How does a binder grip a surface where greasy side chains lie among charged ones? It must cover the former without stranding the latter away from water. That is the problem posed by our target, an HTH hxlR-type domain-containing protein from Bacteroidota.

The target sequence: MKNAKQFRSTCPLARGLDILGDKWTLLILRDIHAFGKTTYKELSQMPEKIATNTLADRLEKLTSIGLLTKTRSTKNKLVFHYHCTEKAEDLVPMIESFSKWSLKYLCEESEHADFEQVMEPVNQH

The starting 66-residue minibinder: SQEEIKEKAEELEERAKEVRGRARERALARGFSEDEAKEKADHFFDFLMFLIILFIMRLEKALAQQ

Predicted starting complex, target first:
């Protein structure tokens, strides 16, 4: 049986926000996808200091809507591993663009300039 | 090639480490403690590494599709 999702409207942007529009979801996806974190403990250690009940609720939500898989560890039956699905990985380009926008407008000019220097094309092969 | 991607990743990470040092020095110059300056520089380094990792993953995907 399929769980019904509650959306505010039929607007696709609004539906995206209904899923992603909290302070934690994109950071959880960042840590799983880019930093290879898979366990509750690893995710709880993020520098933004997510509360334990918030992390648990978000992991359950993200699993139920198909952005994460949750599998029990074969090494420790009290531990679960979370991984991004293809559905979640399709969000990565948007997360990257959002991060770059934030760097340009919400961070210091020196930080934006430093990023630009890091990512300059390598002219040696 | 996979070797070229590895070399690129190492170069970008080295550049990010240099930037971490500059970020720490800027924070110290602004009067932050050594601990605060380190924390600020480390957070910025992690952000840079986040974007570097995404870039490298794109290169690896492109290579795997050959």
């Amino acid at each position: 049986m399929k769980n019904a999702k509650q959306f505010r409207s039929t607007c696709p942007l609004a539906r995206g926000l209904d899923i992603l529009g909290d302070k934690w979801t994109l950071l959880i996806l960042r840590d799983i996808h880019a930093f290879g974190k898979t366990t509750y403990k690893e995710l709880s250690q993020m520098p933004e200091k997510i509360a334990t009940n918030t992390l648990a609720d978000r992991l359950e939500k993200l699993t139920s809507i198909g952005l994460l898989t949750k599998t029990r560890s074969t090494k420790n039956k009290l531990v679960f591993h979370y991984h991004c699905t293809e559905k979640a990985e399709d969000l990565v380009p948007m997360i990257e663009s959002f991060s770059k926008w934030s760097l340009k407008y919400l961070c210091e000019e020196s930080e934006h300039a430093d990023f630009e220097q890091v990512m300059e094309p390598v002219n040696q092969h | 090639s996979q070797e070229e991607i590895k070399e690129k990743a190492e170069e970008l990470e080295e550049r990010a480490k240099e930037v971490r040092g500059r970020a720490r020095e800027r924070a110290l110059a602004r009067g932050f403690s050594e601990d605060e300056a380190k924390e600020k520089a480390d957070h910025f380094f992690d952000f840079l590494m986040f974007l570097i990792i995404l870039f490298i993953m794109r290169l690896e995907k492109a290579l795997a599709q050959q």

Every structure here, and every verdict on binding, comes from computation rather than measurement. Replacements are always in the binder, and each mutant is built on and compared with the best design so far.

In helix 2, Phe44 rests on target Glu111 and Asp114, and Phe50 on target Arg30, Ala34 and Phe35. How would you characterise binding after F44Y with F50M?

Prediction: Greatly impaired. No reliable bound arrangement emerges, so contacts cannot tell us which replacement is responsible.

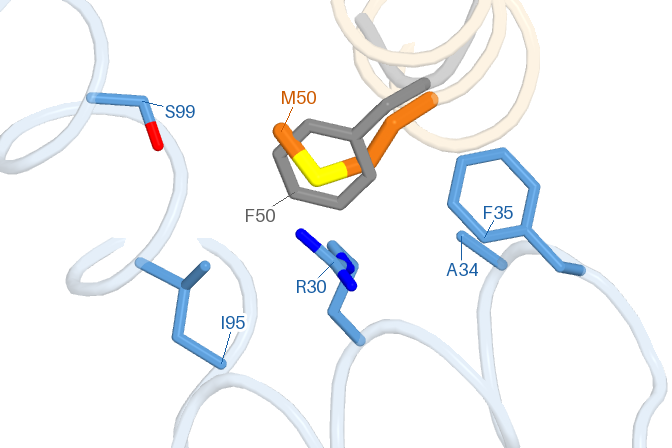
F50M beside target Arg30, Ala34 and Phe35, with the old side chain gray, the new one orange and target residues blue. Each close-up shows one of several predicted models, with close polar atoms joined by dashes; the discussion ignores those that don't recur across predictions.

Met57, further along that helix, touches target His33. Is M57V a help, a hindrance or neither?

Prediction: A hindrance. Valine makes no lasting contact, probably because it lacks methionine's reach.

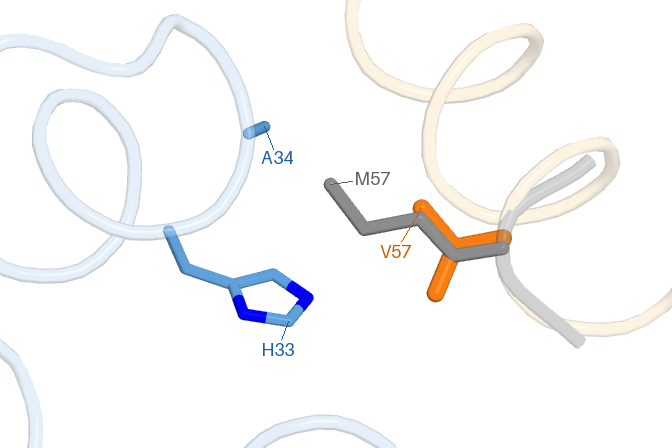
M57V near target His33 and Ala34.

Return to Phe44, lying against target Glu111 and Asp114. How does the F44K mutant bind?

Prediction: Much more weakly than the starting design. Its placement is uncertain. Lysine offers a complementary charge, but a flat ring may matter more here.

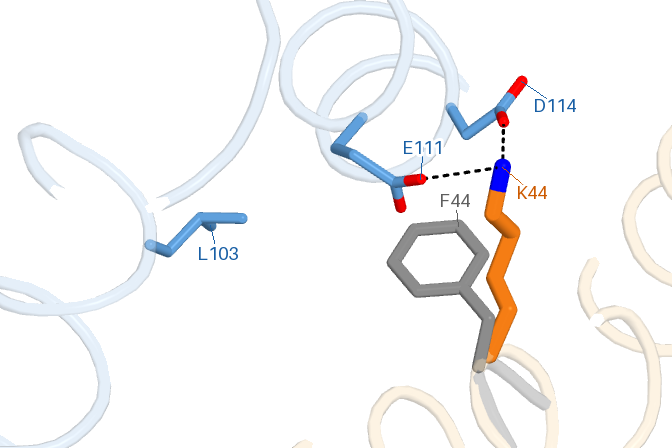
F44K with target Leu103, Glu111 and Asp114.

In helix 1, Val19 sits against target Asp114. What becomes of binding with V19N?

Prediction: It is severely impaired. No dependable complex is modelled. Perhaps asparagine's amide gives up water without finding hydrogen bonds in return.

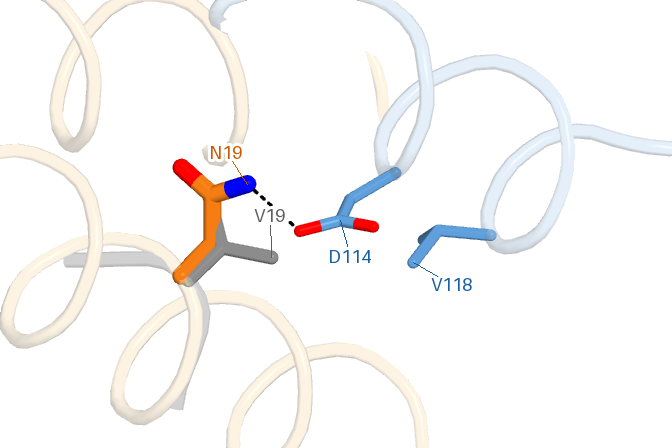
V19N beside target Asp114 and Val118.

Leu12, also in helix 1, leans on target Val118. What is your verdict on L12V?

Prediction: A hindrance. Valine touches target Val118 and Val122, while binder Arg15 trades a hydrogen bond to target Val118 for a salt bridge to Glu120. Valine's poorer fit to a helix may outweigh the added contacts.

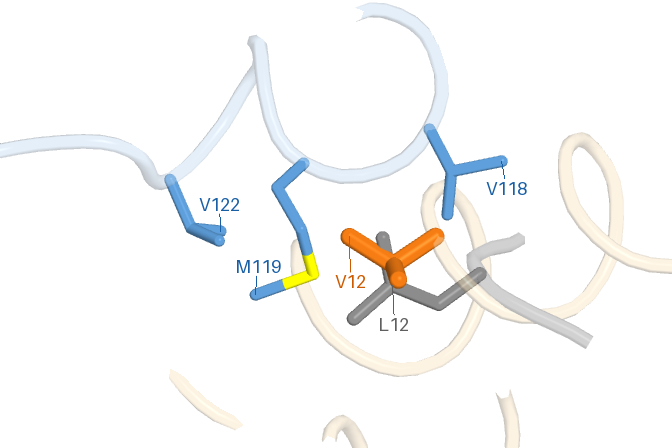
L12V among target Val118, Met119 and Val122.

Asp46 in helix 2 grazes target Phe35, while Phe50 covers target Arg30, Ala34 and Phe35. How does D46A with F50Q compare?

Prediction: It binds far more weakly. No trustworthy placement is found. A polar amide plausibly suits this greasy patch poorly, though the replacements cannot be judged separately.

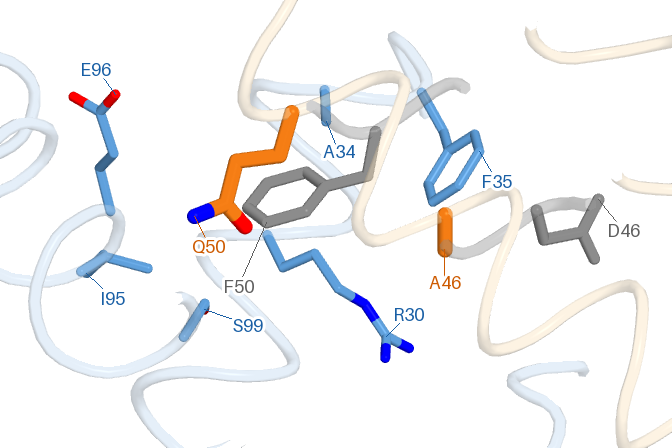
D46A and F50Q near target Arg30, Ala34 and Phe35.

Leu51, in the middle of helix 2, contacts target Phe115. How would you characterise L51M?

Prediction: Improved binding, and we carry it forward. Methionine keeps target Phe115 and adds Glu96, Ser99 and Lys100. Its longer, flexible chain seems to reach where branched leucine cannot.

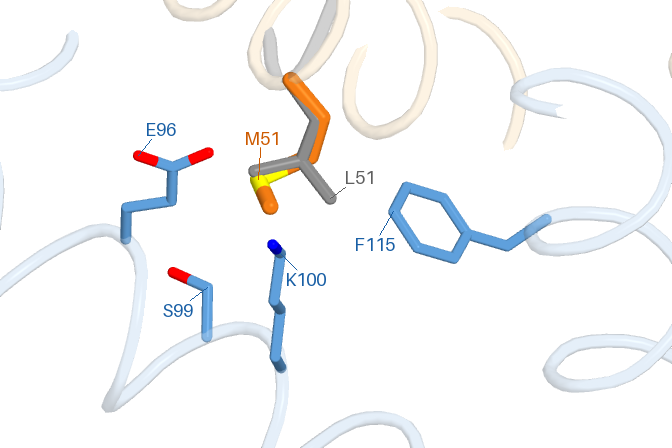
L51M among target Glu96, Ser99, Lys100 and Phe115.

With Met51 spanning those target residues, does M51F help, hinder or do neither?

Prediction: It hinders greatly. Phenylalanine retains the partners and adds target Met119, while binder Phe47 loses target Ser99. A rigid ring may crowd a space that methionine bends to fit.

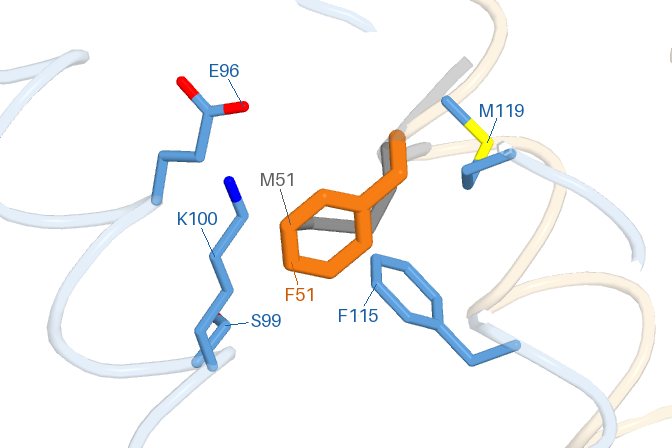
M51F with target Glu96, Ser99, Lys100, Phe115 and Met119.

Arg15 in helix 1 lies on target Val118 and hydrogen-bonds to the target backbone at Val118 and Glu120. How does R15Y bind?

Prediction: Far more weakly than the best design so far. Tyrosine touches target Gln117 and Val118 without those bonds. Binder Met51 loses target Ser99 and binder Ile52 loses target Val118, suggesting that the bulky ring disturbs packing elsewhere.

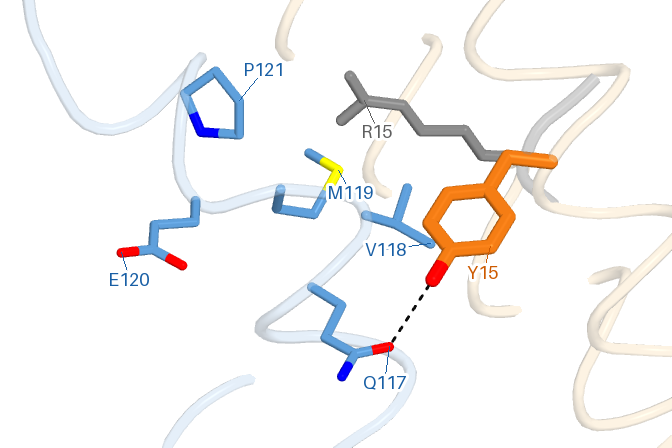
R15Y beside target Gln117, Val118 and Glu120.

Phe50 occupies the patch around target Phe35, and Phe55 meets target Met119. What follows from F50W with F55L?

Prediction: Greatly impaired binding. Tryptophan adds target Ile95 and Ser99, and leucine keeps Met119, but binder Ile53 loses target Ala34 and Phe35. The larger ring may displace its neighbour, although F55L could also contribute.

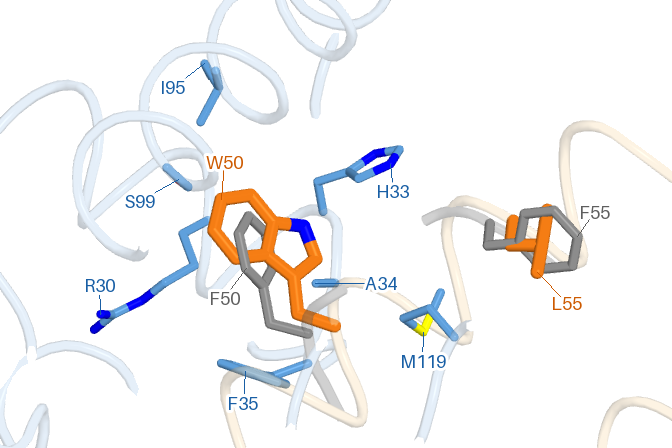
F50W and F55L with target Ala34, Phe35, Ile95 and Met119.

Take Ile53 itself, nestled against target Ala34 and Phe35. Your verdict on I53M?

Prediction: A hindrance. Methionine only brushes target Ala34, so isoleucine's compact, branched shape probably fills this spot better.

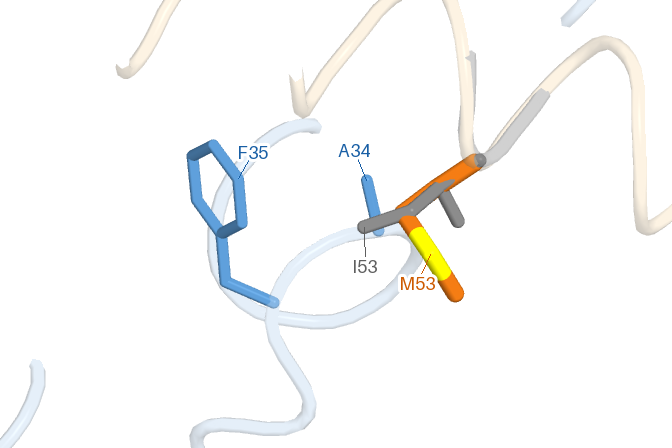
I53M beside target Ala34 and Phe35.

In helix 2, Leu48 contacts target Phe115, and Arg58 forms a salt bridge with target Glu96. How does L48V with R58V bind?

Prediction: More weakly. Val48 touches target Phe115 and Val118, but Val58 hardly reaches target Val92. Losing the salt bridge is a plausible cost, despite a new one between binder Lys61 and target Asp90, but neither replacement is tested alone.

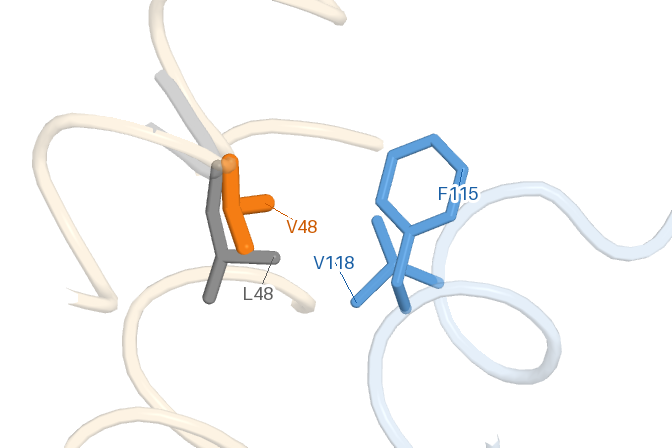
L48V near target Phe115 and Val118.

Leu12 now only skims target Val118 and Met119, as Asp46 does target Phe35. How would you characterise L12M with D46Y?

Prediction: Improved binding, and both join Met51. Met12 settles on target Met119. Tyr46 lies against target Arg30, Asp31, Phe35 and Pro47, and hydrogen-bonds to Asp31 and Lys37. A ring with a polar tip seems well matched to this mixed patch, though the credit belongs to the pair.

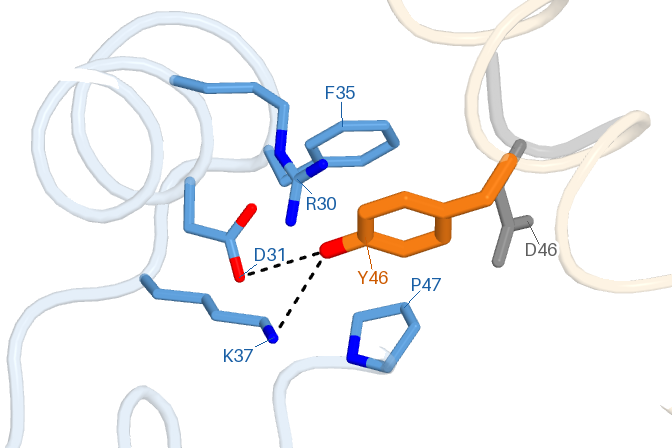
D46Y among target Arg30, Asp31, Phe35, Lys37 and Pro47.

Arg15 now bonds to the target backbone at Gln117, Val118 and Glu120. Is R15V a help, a hindrance or neither?

Prediction: Neither, really, so arginine stays. Valine touches target Gln117 and Val118, while binder Met12 gains target Pro121 and binder Ala16 gains target Val118. Packing may offset the lost bonds, which suggests that tyrosine's trouble is its bulk.

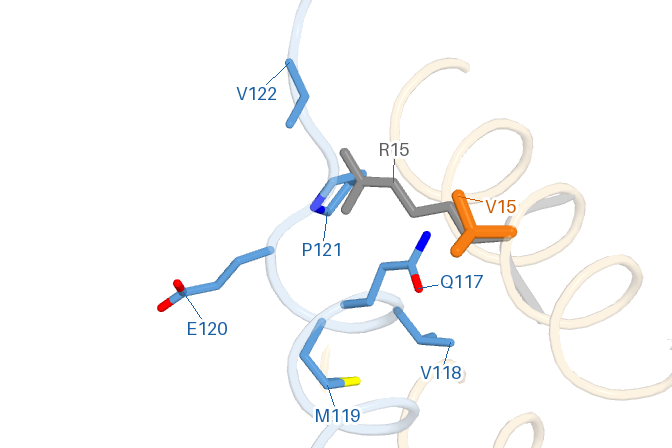
R15V beside target Gln117, Val118, Glu120 and Pro121.

Phe44 at this point rests on target Glu111. How does the F44H mutant compare?

Prediction: It binds about as well as the best design so far, and phenylalanine stays. Histidine contacts target Glu111 and Asp114, hydrogen-bonding to the latter. Unlike lysine, it preserves a flat ring, which may be why it is tolerated.

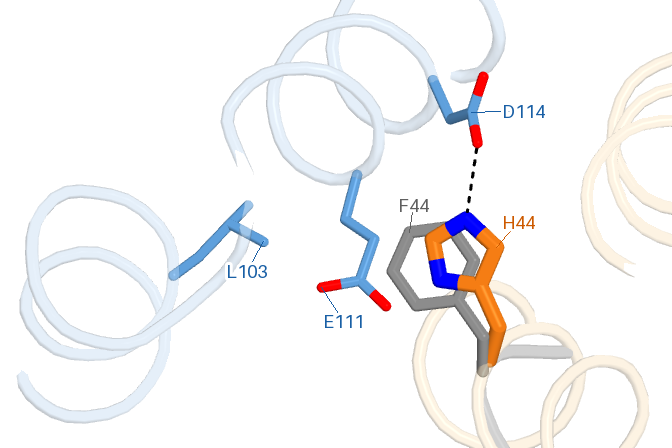
F44H with target Leu103, Glu111 and Asp114.

Val19 still adjoins target Asp114. What does V19A do to binding?

Prediction: It improves it, and we keep the replacement. Alanine holds that contact, and binder Arg26 gains packing and a hydrogen bond with target Ser110. A small, nonpolar, helix-favouring residue may let helix 1 seat better.

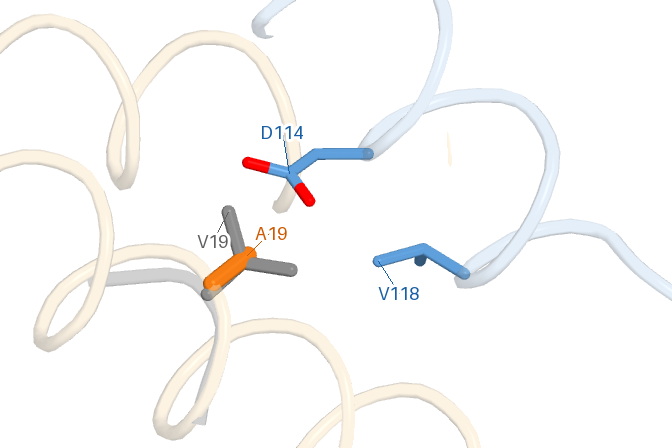
V19A beside target Asp114 and Val118.

Tyr46 covers the patch around target Phe35 and bonds to target Asp31 and Lys37, while Leu48 meets target Phe115. Your verdict on Y46E with L48I?

Prediction: A hindrance. Glutamate scarcely reaches target Phe35, and isoleucine shifts to target Val118. Losing tyrosine's packing and bonds is a likely cost, though L48I may share the blame.

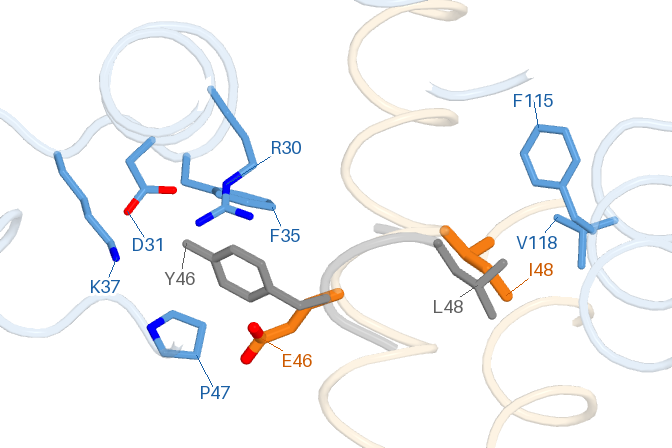
Y46E and L48I with target Asp31, Phe35, Lys37, Phe115 and Val118.

The best design overall carries L12M, V19A, D46Y and L51M, and is predicted to bind far better than the start.

Its sequence: SQEEIKEKAEEMEERAKEARGRARERALARGFSEDEAKEKADHFFYFLMFMIILFIMRLEKALAQQ

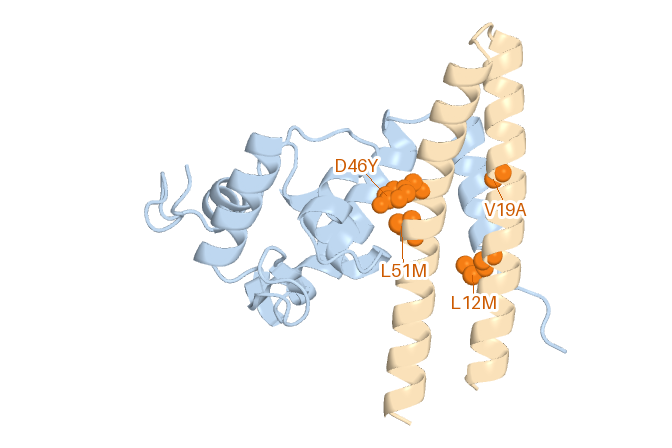
The whole final complex, with the target pale blue, the binder pale orange and side chains that differ from the start as orange spheres.

What, then, does this target want? The predictions favour a largely hydrophobic face on binder helix 2: Phe50 and Ile53 over target Ala34 and Phe35, Leu48 and flexible Met51 against target Phe115, and Met57 reaching target His33. Around it they favour side chains with polar partners, with Arg58 meeting target Glu96, and Tyr46, introduced alongside Met12, meeting target Asp31 and Lys37.

Near target Asp114, they favour a small alanine at binder position 19 and a ring, phenylalanine or histidine, at 44, while position 15 accepts arginine or valine. They argue against asparagine at 19, lysine at 44, methionine at 53, valine at 12 or 57, and bulky rings at 15 or 51. In these models, touching more of the target is no substitute for a side chain that fits.